# Fitting a nanobody to a LysR family regulator

A binder that covers a charged surface must compensate for the water it displaces, pairing polar groups while packing against whatever nonpolar surface is available. The target here, a LysR family transcriptional regulator from the PVC group (possibly a single domain), poses this problem with a lysine-rich loop and helices that mix charged, aliphatic and aromatic residues.

Target: MLQMTTTLSEVKPKCKLWLTSQTRQSPFGDGKWRLLKAIDQTGSLKAATELLGISYRKAWGDLKNVQTLLGADLIEKHRGGKQGGTTCLTPLGKKWLDAYTNFRSDIDTAMTTAYDKHIKELNTN

Starting nanobody: EVQLQASGGGLVQPGGSLRLSCAASGIEVIFYDMSWYRQAPGKQREVVATISIFNSINYQDSVEGRFTISRDMAKNTVYLQMNSLKPEDTAVYFCNAENDGGRPKDYWGQGTQVTVSS

The predicted pose of the binder on its target:
């Protein structure tokens, strides 16, 4: 198939979101969500960072900071295994993952509705 | 290497059904916004259905209620179930994976022909 360039009929709305606090720090956002989801999928922080294409040191620092802001752990490490220890989500980590997923799903729906109402007409003609 | 392999097209009578499959390798579909596009002869390529990484689903108006997009995590595959097919659904259908995260990149599958003969 011949590679086609994007046209106006292919335009879709997208957004990036994060939660913020009165201290200007973000306890949770799309980035942390992707990281938690990848940890849940792979059982390893290292494998998660490779899957996402981000540095291990940055990911570990980000997790440490958000857990400090929340005052609770979202992940926990376990010893053992051929490749060293494993990493999994705590019950709170799973709750944050699920809640944020639902939050973003609702926002995506609202974004599409707003796009259809206010922008989609511009793609005709 | 990332590959999206689309299949399941064919020739069907009006009112018939087809299920398209997009099997992915080299990526995990749960980390990508997955879409089906179609292009009919002489027309611009258009988005038909999208399922986001947050499980939000959107359809083009002309197919809503007739087409269903879904994912099977175990098979790393995205489907488009097409019911009540009409001649205007005749097109080459493509799957697409879009990532805006750590490594922004789009991947496209080969097209699969859907022909609805009157």
């Amino acid at each position: 198939m011949l590679q086609m360039t994007t046209t106006l009929s292919e335009v879709k709305p997208k957004c990036k979101l994060w939660l913020t606090s009165q201290t200007r720090q973000s306890p949770f956002g799309d980035g942390k969500w992707r990281l938690l989801k990848a940890i849940d999928q792979t059982g390893s922080l290292k494998a998660a960072t490779e899957l996402l294409g981000i540095s291990y040191r940055k990911a570990w620092g980000d997790l440490k900071n958000v857990q400090t802001l929340l005052g609770a752990d979202l992940i926990e490490k376990h010893r053992g295994g051929k490749q060293g220890g494993t990493t999994c989500l705590t019950p709170l980590g799973k709750k944050w993952l699920d809640a944020y997923t639902n939050f973003r799903s609702d926002i995506d729906t609202a974004m599409t509705t707003a796009y259809d109402k206010h922008i989609k007409e511009l793609n005709t003609n | 290497e990332v590959q999206l392999q689309a299949s399941g097209g064919g020739l069907v009578q009006p009112g018939g059904s087809l299920r398209l499959s997009c099997a992915a390798s080299g990526i995990e579909v749960i980390f990508y916004d997955m879409s089906w596009y179609r292009q009919a002869p002489g027309k611009q390529r258009e988005v038909v259905a999208t399922i986001s990484i947050f499980n939000s689903i959107n359809y083009q108006d002309s197919v809503e209620g007739r087409f269903t997009i879904s994912r099977d995590m175990a098979k790393n595959t995205v489907y488009l179930q097409m019911n009540s097919l009409k001649p205007e659904d005749t097109a080459v259908y493509f799957c697409n994976a879009e990532n805006d995260g750590g490594r922004p990149k789009d991947y496209w599958g080969q097209g699969t022909q859907v022909t609805v003969s009157s």

All structures and outcomes are computed, and none has been checked by experiment. Numbering is sequential along each chain and follows no antibody scheme.

Initially, the nanobody's CDR1 meets target K37, Q41 and L51, while CDR2 lies against W33 and the helix bearing D108. Binder carboxylates pair with target K12 and K14. Each mutant is made from, and compared with, the incumbent, the best design so far.

## 1. F54V

With F54V, predicted affinity decreases sharply. Binder F54, in CDR2, rests against target W33, Y100, R104 and S105, whereas the mutant has no reliable docking position. Valine is probably too short to replace the ring.

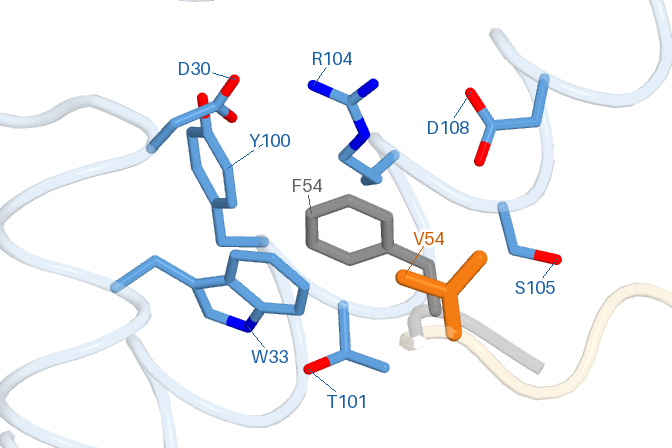
F54V near target W33, Y100 and R104, with the old side chain gray, the new one orange and target residues blue. These views use one predicted model apiece and draw its polar contacts as dashes; the discussion ignores those that don't recur across predictions.

## 2. F54K+E98Y

F54K+E98Y comes out far behind in the prediction, with no dependable bound structure. It removes both the ring beside target W33 and the CDR3 carboxylate that pairs with target K12 and K14. Either loss could be responsible.

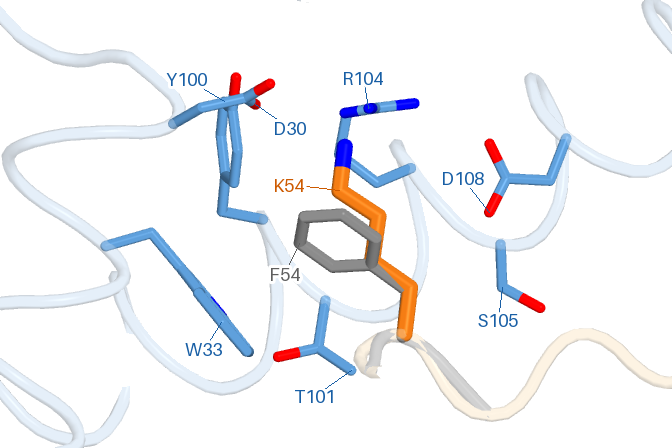
F54K, laid onto the incumbent's pose, near target W33, Y100 and R104.

## 3. F54H

F54H is predicted to be harmful. The mutant cannot be placed with confidence. Histidine keeps a flat ring, but a smaller, more polar one that may suit target W33 and Y100 less well.

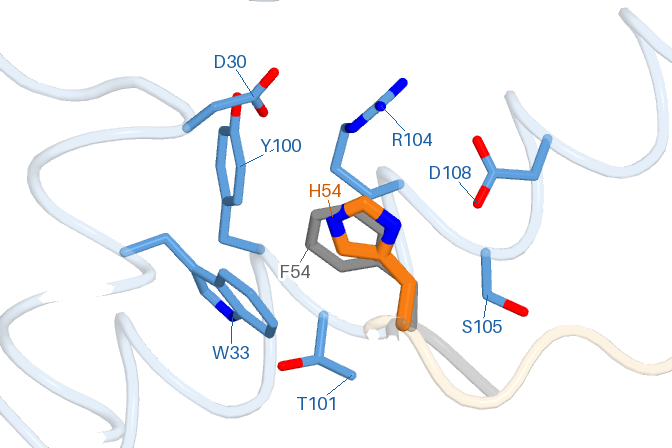
F54H beside target W33, Y100 and R104.

## 4. F54L

Predicted binding is greatly reduced by F54L, and the docking is again uncertain. Leucine is nonpolar, so hydrophobicity alone seems insufficient: the patch around target W33 apparently needs phenylalanine's size and shape too.

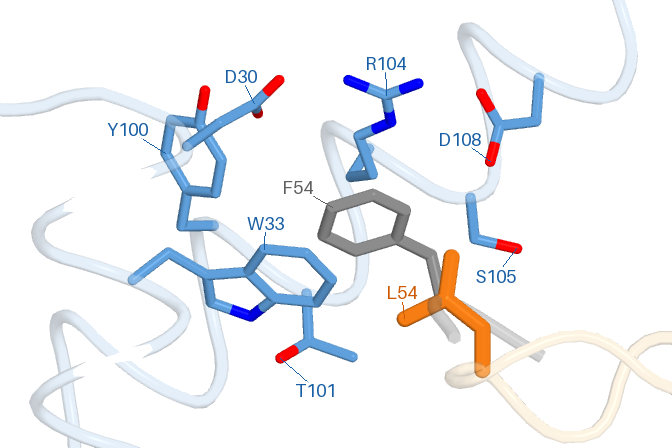
F54L with target D30, W33, Y100 and R104.

## 5. I30N

With I30N, predicted affinity increases. The CDR1 isoleucine merely lies against target K37 and Q41. Asparagine keeps the K37 contact, adds a backbone hydrogen bond to it and hydrogen-bonds to Q41, while the backbone of binder I53 also bonds to K37. An amide plausibly suits these polar neighbors better. This mutant becomes the incumbent.

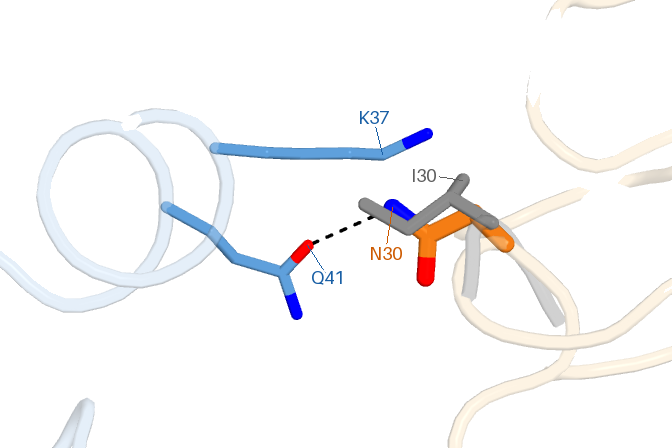
I30N beside target K37 and Q41.

## 6. S52Y+S56A

S52Y+S56A comes out ahead in the prediction. In CDR2, tyrosine trades serine's hydrogen bond with target D108 for one to the P13 backbone, and spreads across D108, M111 and T112. Binder A56 only grazes target S105 and D108, where serine packs more closely.

The framework gains contacts with target S9 and E10, although both backbone bonds to K37 disappear. Tyrosine's reach from helix to loop is a likely benefit, but this pair does not separate the edits. Both are carried forward.

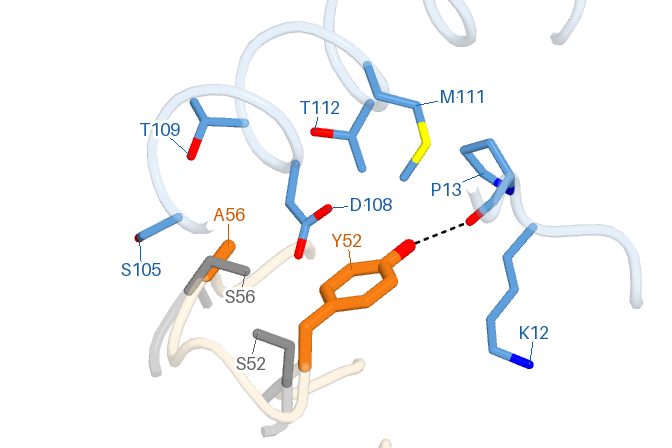
S52Y+S56A among target P13, D108, M111 and T112.

## 7. E28M+F31Q

E28M+F31Q is predicted to be very harmful. Binder F31 nestles against target K37, A38, L51 and L52. Glutamine hydrogen-bonds to Q41 but abandons the three nonpolar partners. Binder M28 retains contact with target L51 and adds Q41. The lost ring packing is the likelier cause, though neither edit is tested alone.

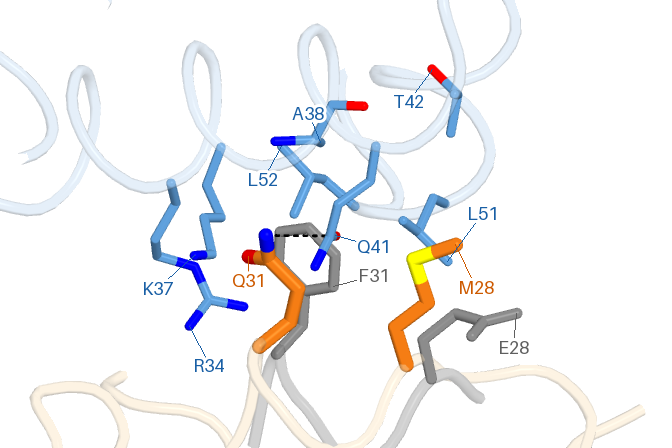
E28M+F31Q near target K37, Q41, L51 and L52.

## 8. T50W+F54Y+A56E

Predicted binding is reduced with T50W+F54Y+A56E. Tryptophan touches target K12 as threonine does, tyrosine adds a hydrogen bond to target D30, and glutamate adds one to T109. These bonds may not repay the cost of burying polar groups or placing a carboxylate beside target D108.

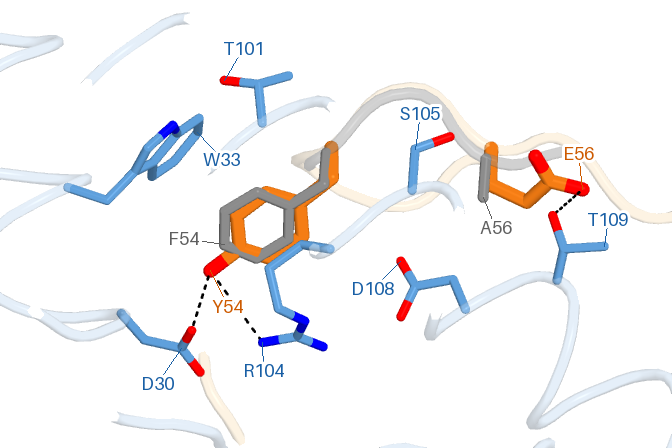
F54Y and A56E with target D30, W33, D108 and T109.

## 9. F54Y+G101L

F54Y+G101L falls behind in the prediction. Tyrosine again bonds to target D30, and leucine turns glycine's faint contact with target R34 into packing against R34 and L52. These gains do not explain the decline. Suspicion falls on the added hydroxyl, shared with the previous mutant, but it is never isolated.

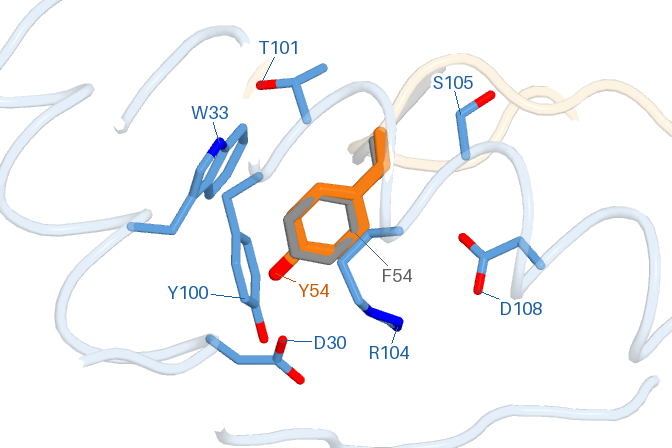
F54Y beside target D30, W33 and Y100.

## 10. S35D+Y52S

With S35D+Y52S, predicted affinity decreases. Aspartate forms a salt bridge with target K12, and serine recovers its bond to target D108. However, tyrosine's contacts with target P13, M111 and T112 vanish, along with some framework contacts at S9 and E10. The new charge pair apparently cannot compensate.

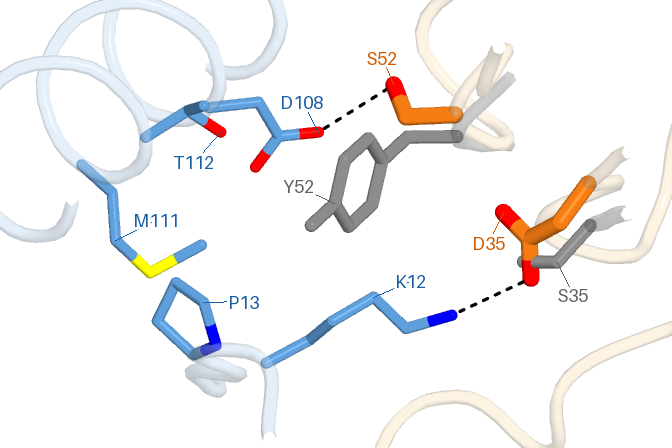
S35D+Y52S near target K12, P13 and D108.

## 11. S35T

Predicted binding is essentially unchanged by S35T. Threonine sits more snugly against target K12, and binder V47 reaches E10. Meanwhile, binder Y37 loses a hydrogen bond to target K12, and Y52 loses contact with target D108. Gains and losses seem to cancel, and the incumbent stays.

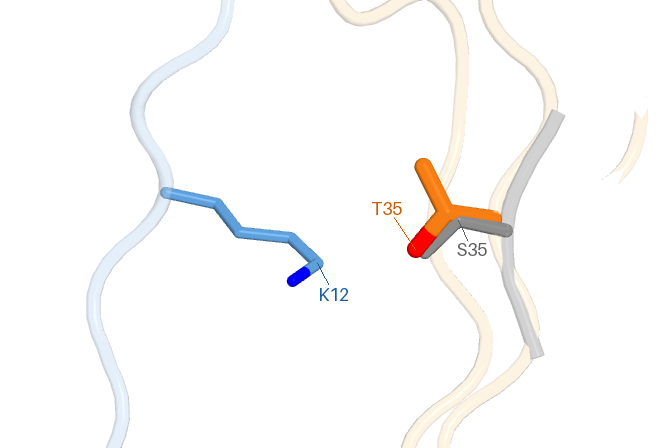
S35T beside target K12.

## 12. Y52M+A56I

Y52M+A56I comes out far behind in the prediction, and no trustworthy complex emerges. Methionine cannot reproduce tyrosine's hydrogen bond to target P13, and isoleucine may crowd the helix near target D108. Their separate effects are unknown.

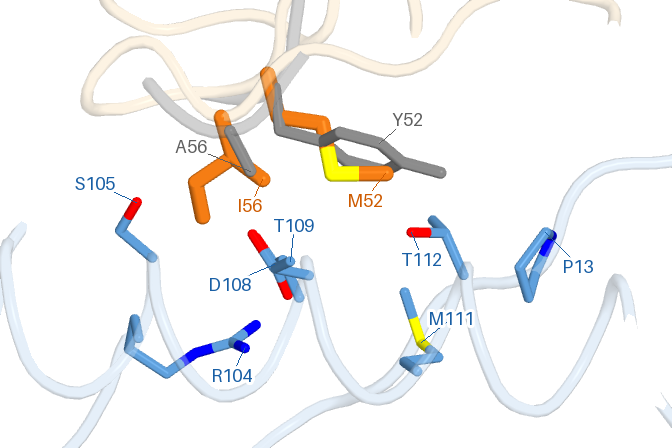
Y52M+A56I, laid onto the incumbent's pose, near target P13, D108 and M111.

## 13. Y52S+N99S+G102P

Y52S+N99S+G102P is predicted to be harmful. Binder position 52 again exchanges broad contact for a bond to target D108. In CDR3, serine loses asparagine's hydrogen bond to target R34, while proline, like glycine, finds no lasting partner. This fits a role for the tyrosine, though the CDR3 edits may contribute.

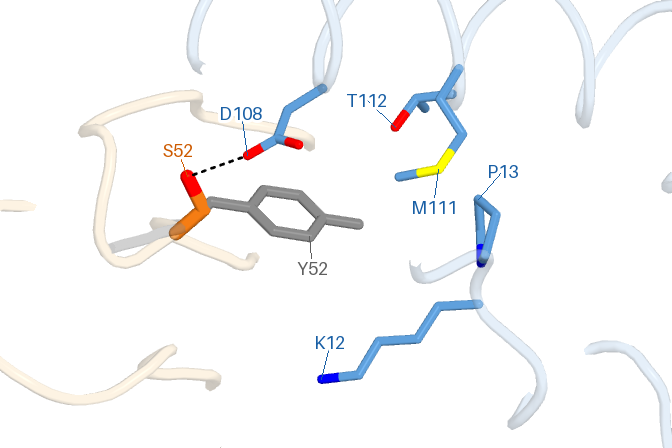
Y52S with target P13, D108, M111 and T112.

## 14. N58E+N96E+N99L

Predicted affinity decreases steeply with N58E+N96E+N99L. Binder N58 rests on target T112, but glutamate there approaches D116, probably causing repulsion. Binder position 96 still only brushes target K12, and leucine forfeits the hydrogen bond to R34. Binder D100 gains bonds to target R34 and R104, but binder R45 loses its salt bridge to E10.

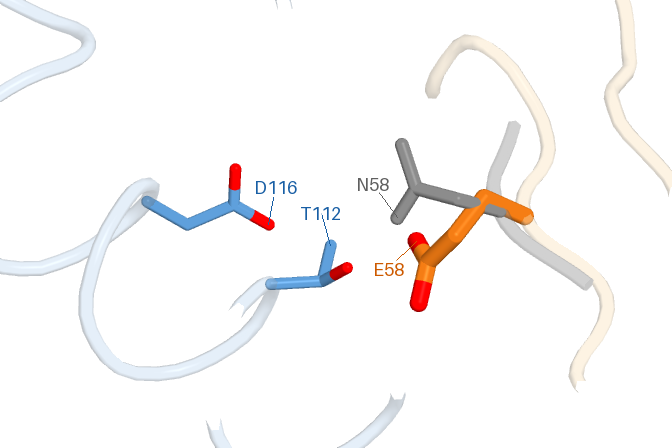
N58E near target T112 and D116.

## 15. N58S

N58S is predicted to be harmless but offers no clear gain, so it is not kept. Serine preserves the contact with target T112, suggesting that either small, neutral polar residue serves here.

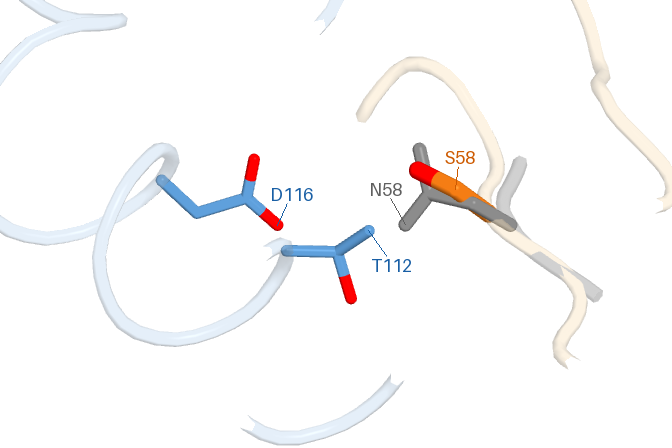
N58S beside target T112 and D116.

## 16. F54Q

With F54Q, predicted binding is strongly reduced. Glutamine still touches target W33 and R104 and gains a hydrogen bond to D108, but loses D30 and Y100. A flexible amide appears to be a poor substitute for a broad nonpolar ring.

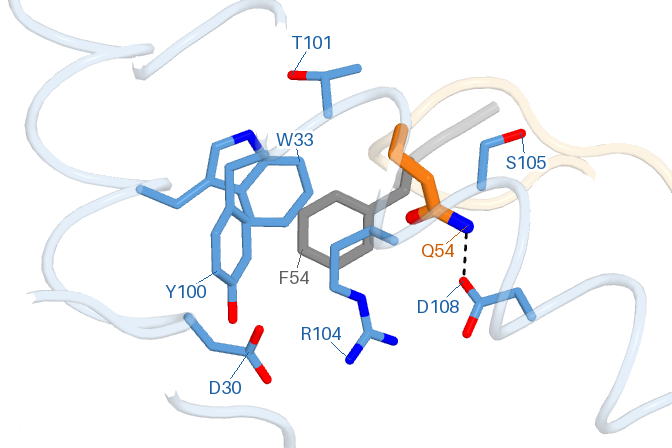
F54Q among target W33, Y100, R104 and D108.

## 17. F31L+T50L+A56I

F31L+T50L+A56I lands far behind in the prediction. Without a credible docked structure, the cause is uncertain. The edits remove the ring beside target L51 and L52, put leucine near target K12, and repeat the bulky isoleucine of mutant 12.

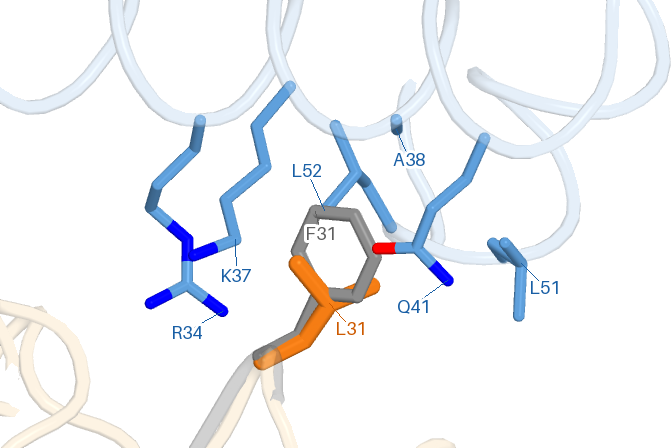
F31L near target K37, A38, L51 and L52.

## 18. E28Y+S35T+I53V

E28Y+S35T+I53V is predicted to be helpful, and all three edits are kept. Tyrosine and valine retain their predecessors' partners, target L51 and W33, while threonine packs more closely against K12. Binder N30 regains its backbone bond to target K37.

Since S35T alone is neutral, the gain probably involves the other edits. A ring may suit target L51 better than a carboxylate does, but the contacts do not settle this.

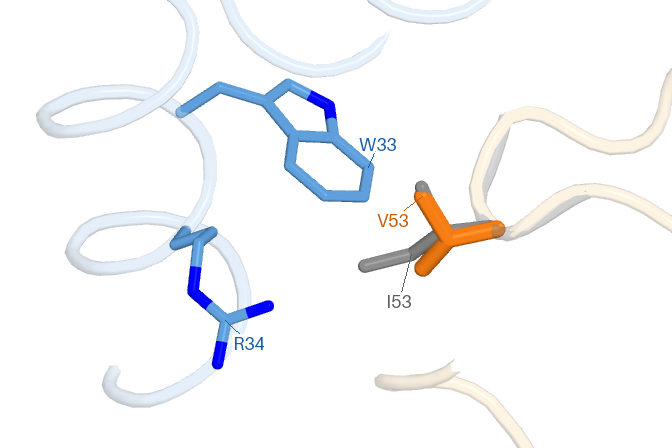
I53V beside target W33 and R34.

## The resulting design

Mutant 18 is the best overall. It carries E28Y+I30N+S35T+S52Y+I53V+S56A and comes out far ahead of the start in the prediction, with a confidently modelled interface.

Final nanobody: EVQLQASGGGLVQPGGSLRLSCAASGIYVNFYDMTWYRQAPGKQREVVATIYVFNAINYQDSVEGRFTISRDMAKNTVYLQMNSLKPEDTAVYFCNAENDGGRPKDYWGQGTQVTVSS

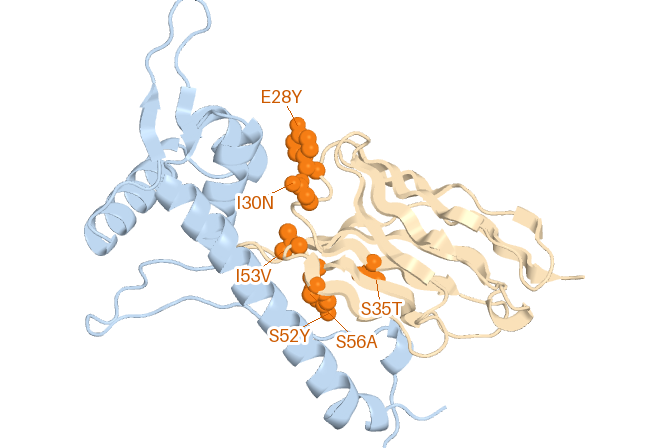
The final complex, with the target pale blue, the binder pale orange and side chains that differ from the start as orange spheres.

## What this target wants

The predictions favor aromatic residues at binder positions 54, 52 and 31. The evidence is firmest for phenylalanine at 54, against target W33, Y100 and R104, where every single replacement tried does worse. Combined edits support tyrosine at 52, spanning target P13 and the D108 helix, and phenylalanine at 31, against target A38, L51 and L52.

Around these rings, the predictions favor asparagine at binder position 30 and accept small, neutral side chains at 35, 56 and 58. The best design also retains salt bridges from binder D33 and E98 to the target's loop lysines, and from binder R45 to target E10.

The predictions argue against removing the rings and, less certainly, against bulk at binder position 56 or negative charge at 58. In these models, a new hydrogen bond or salt bridge does not make up for lost aromatic packing.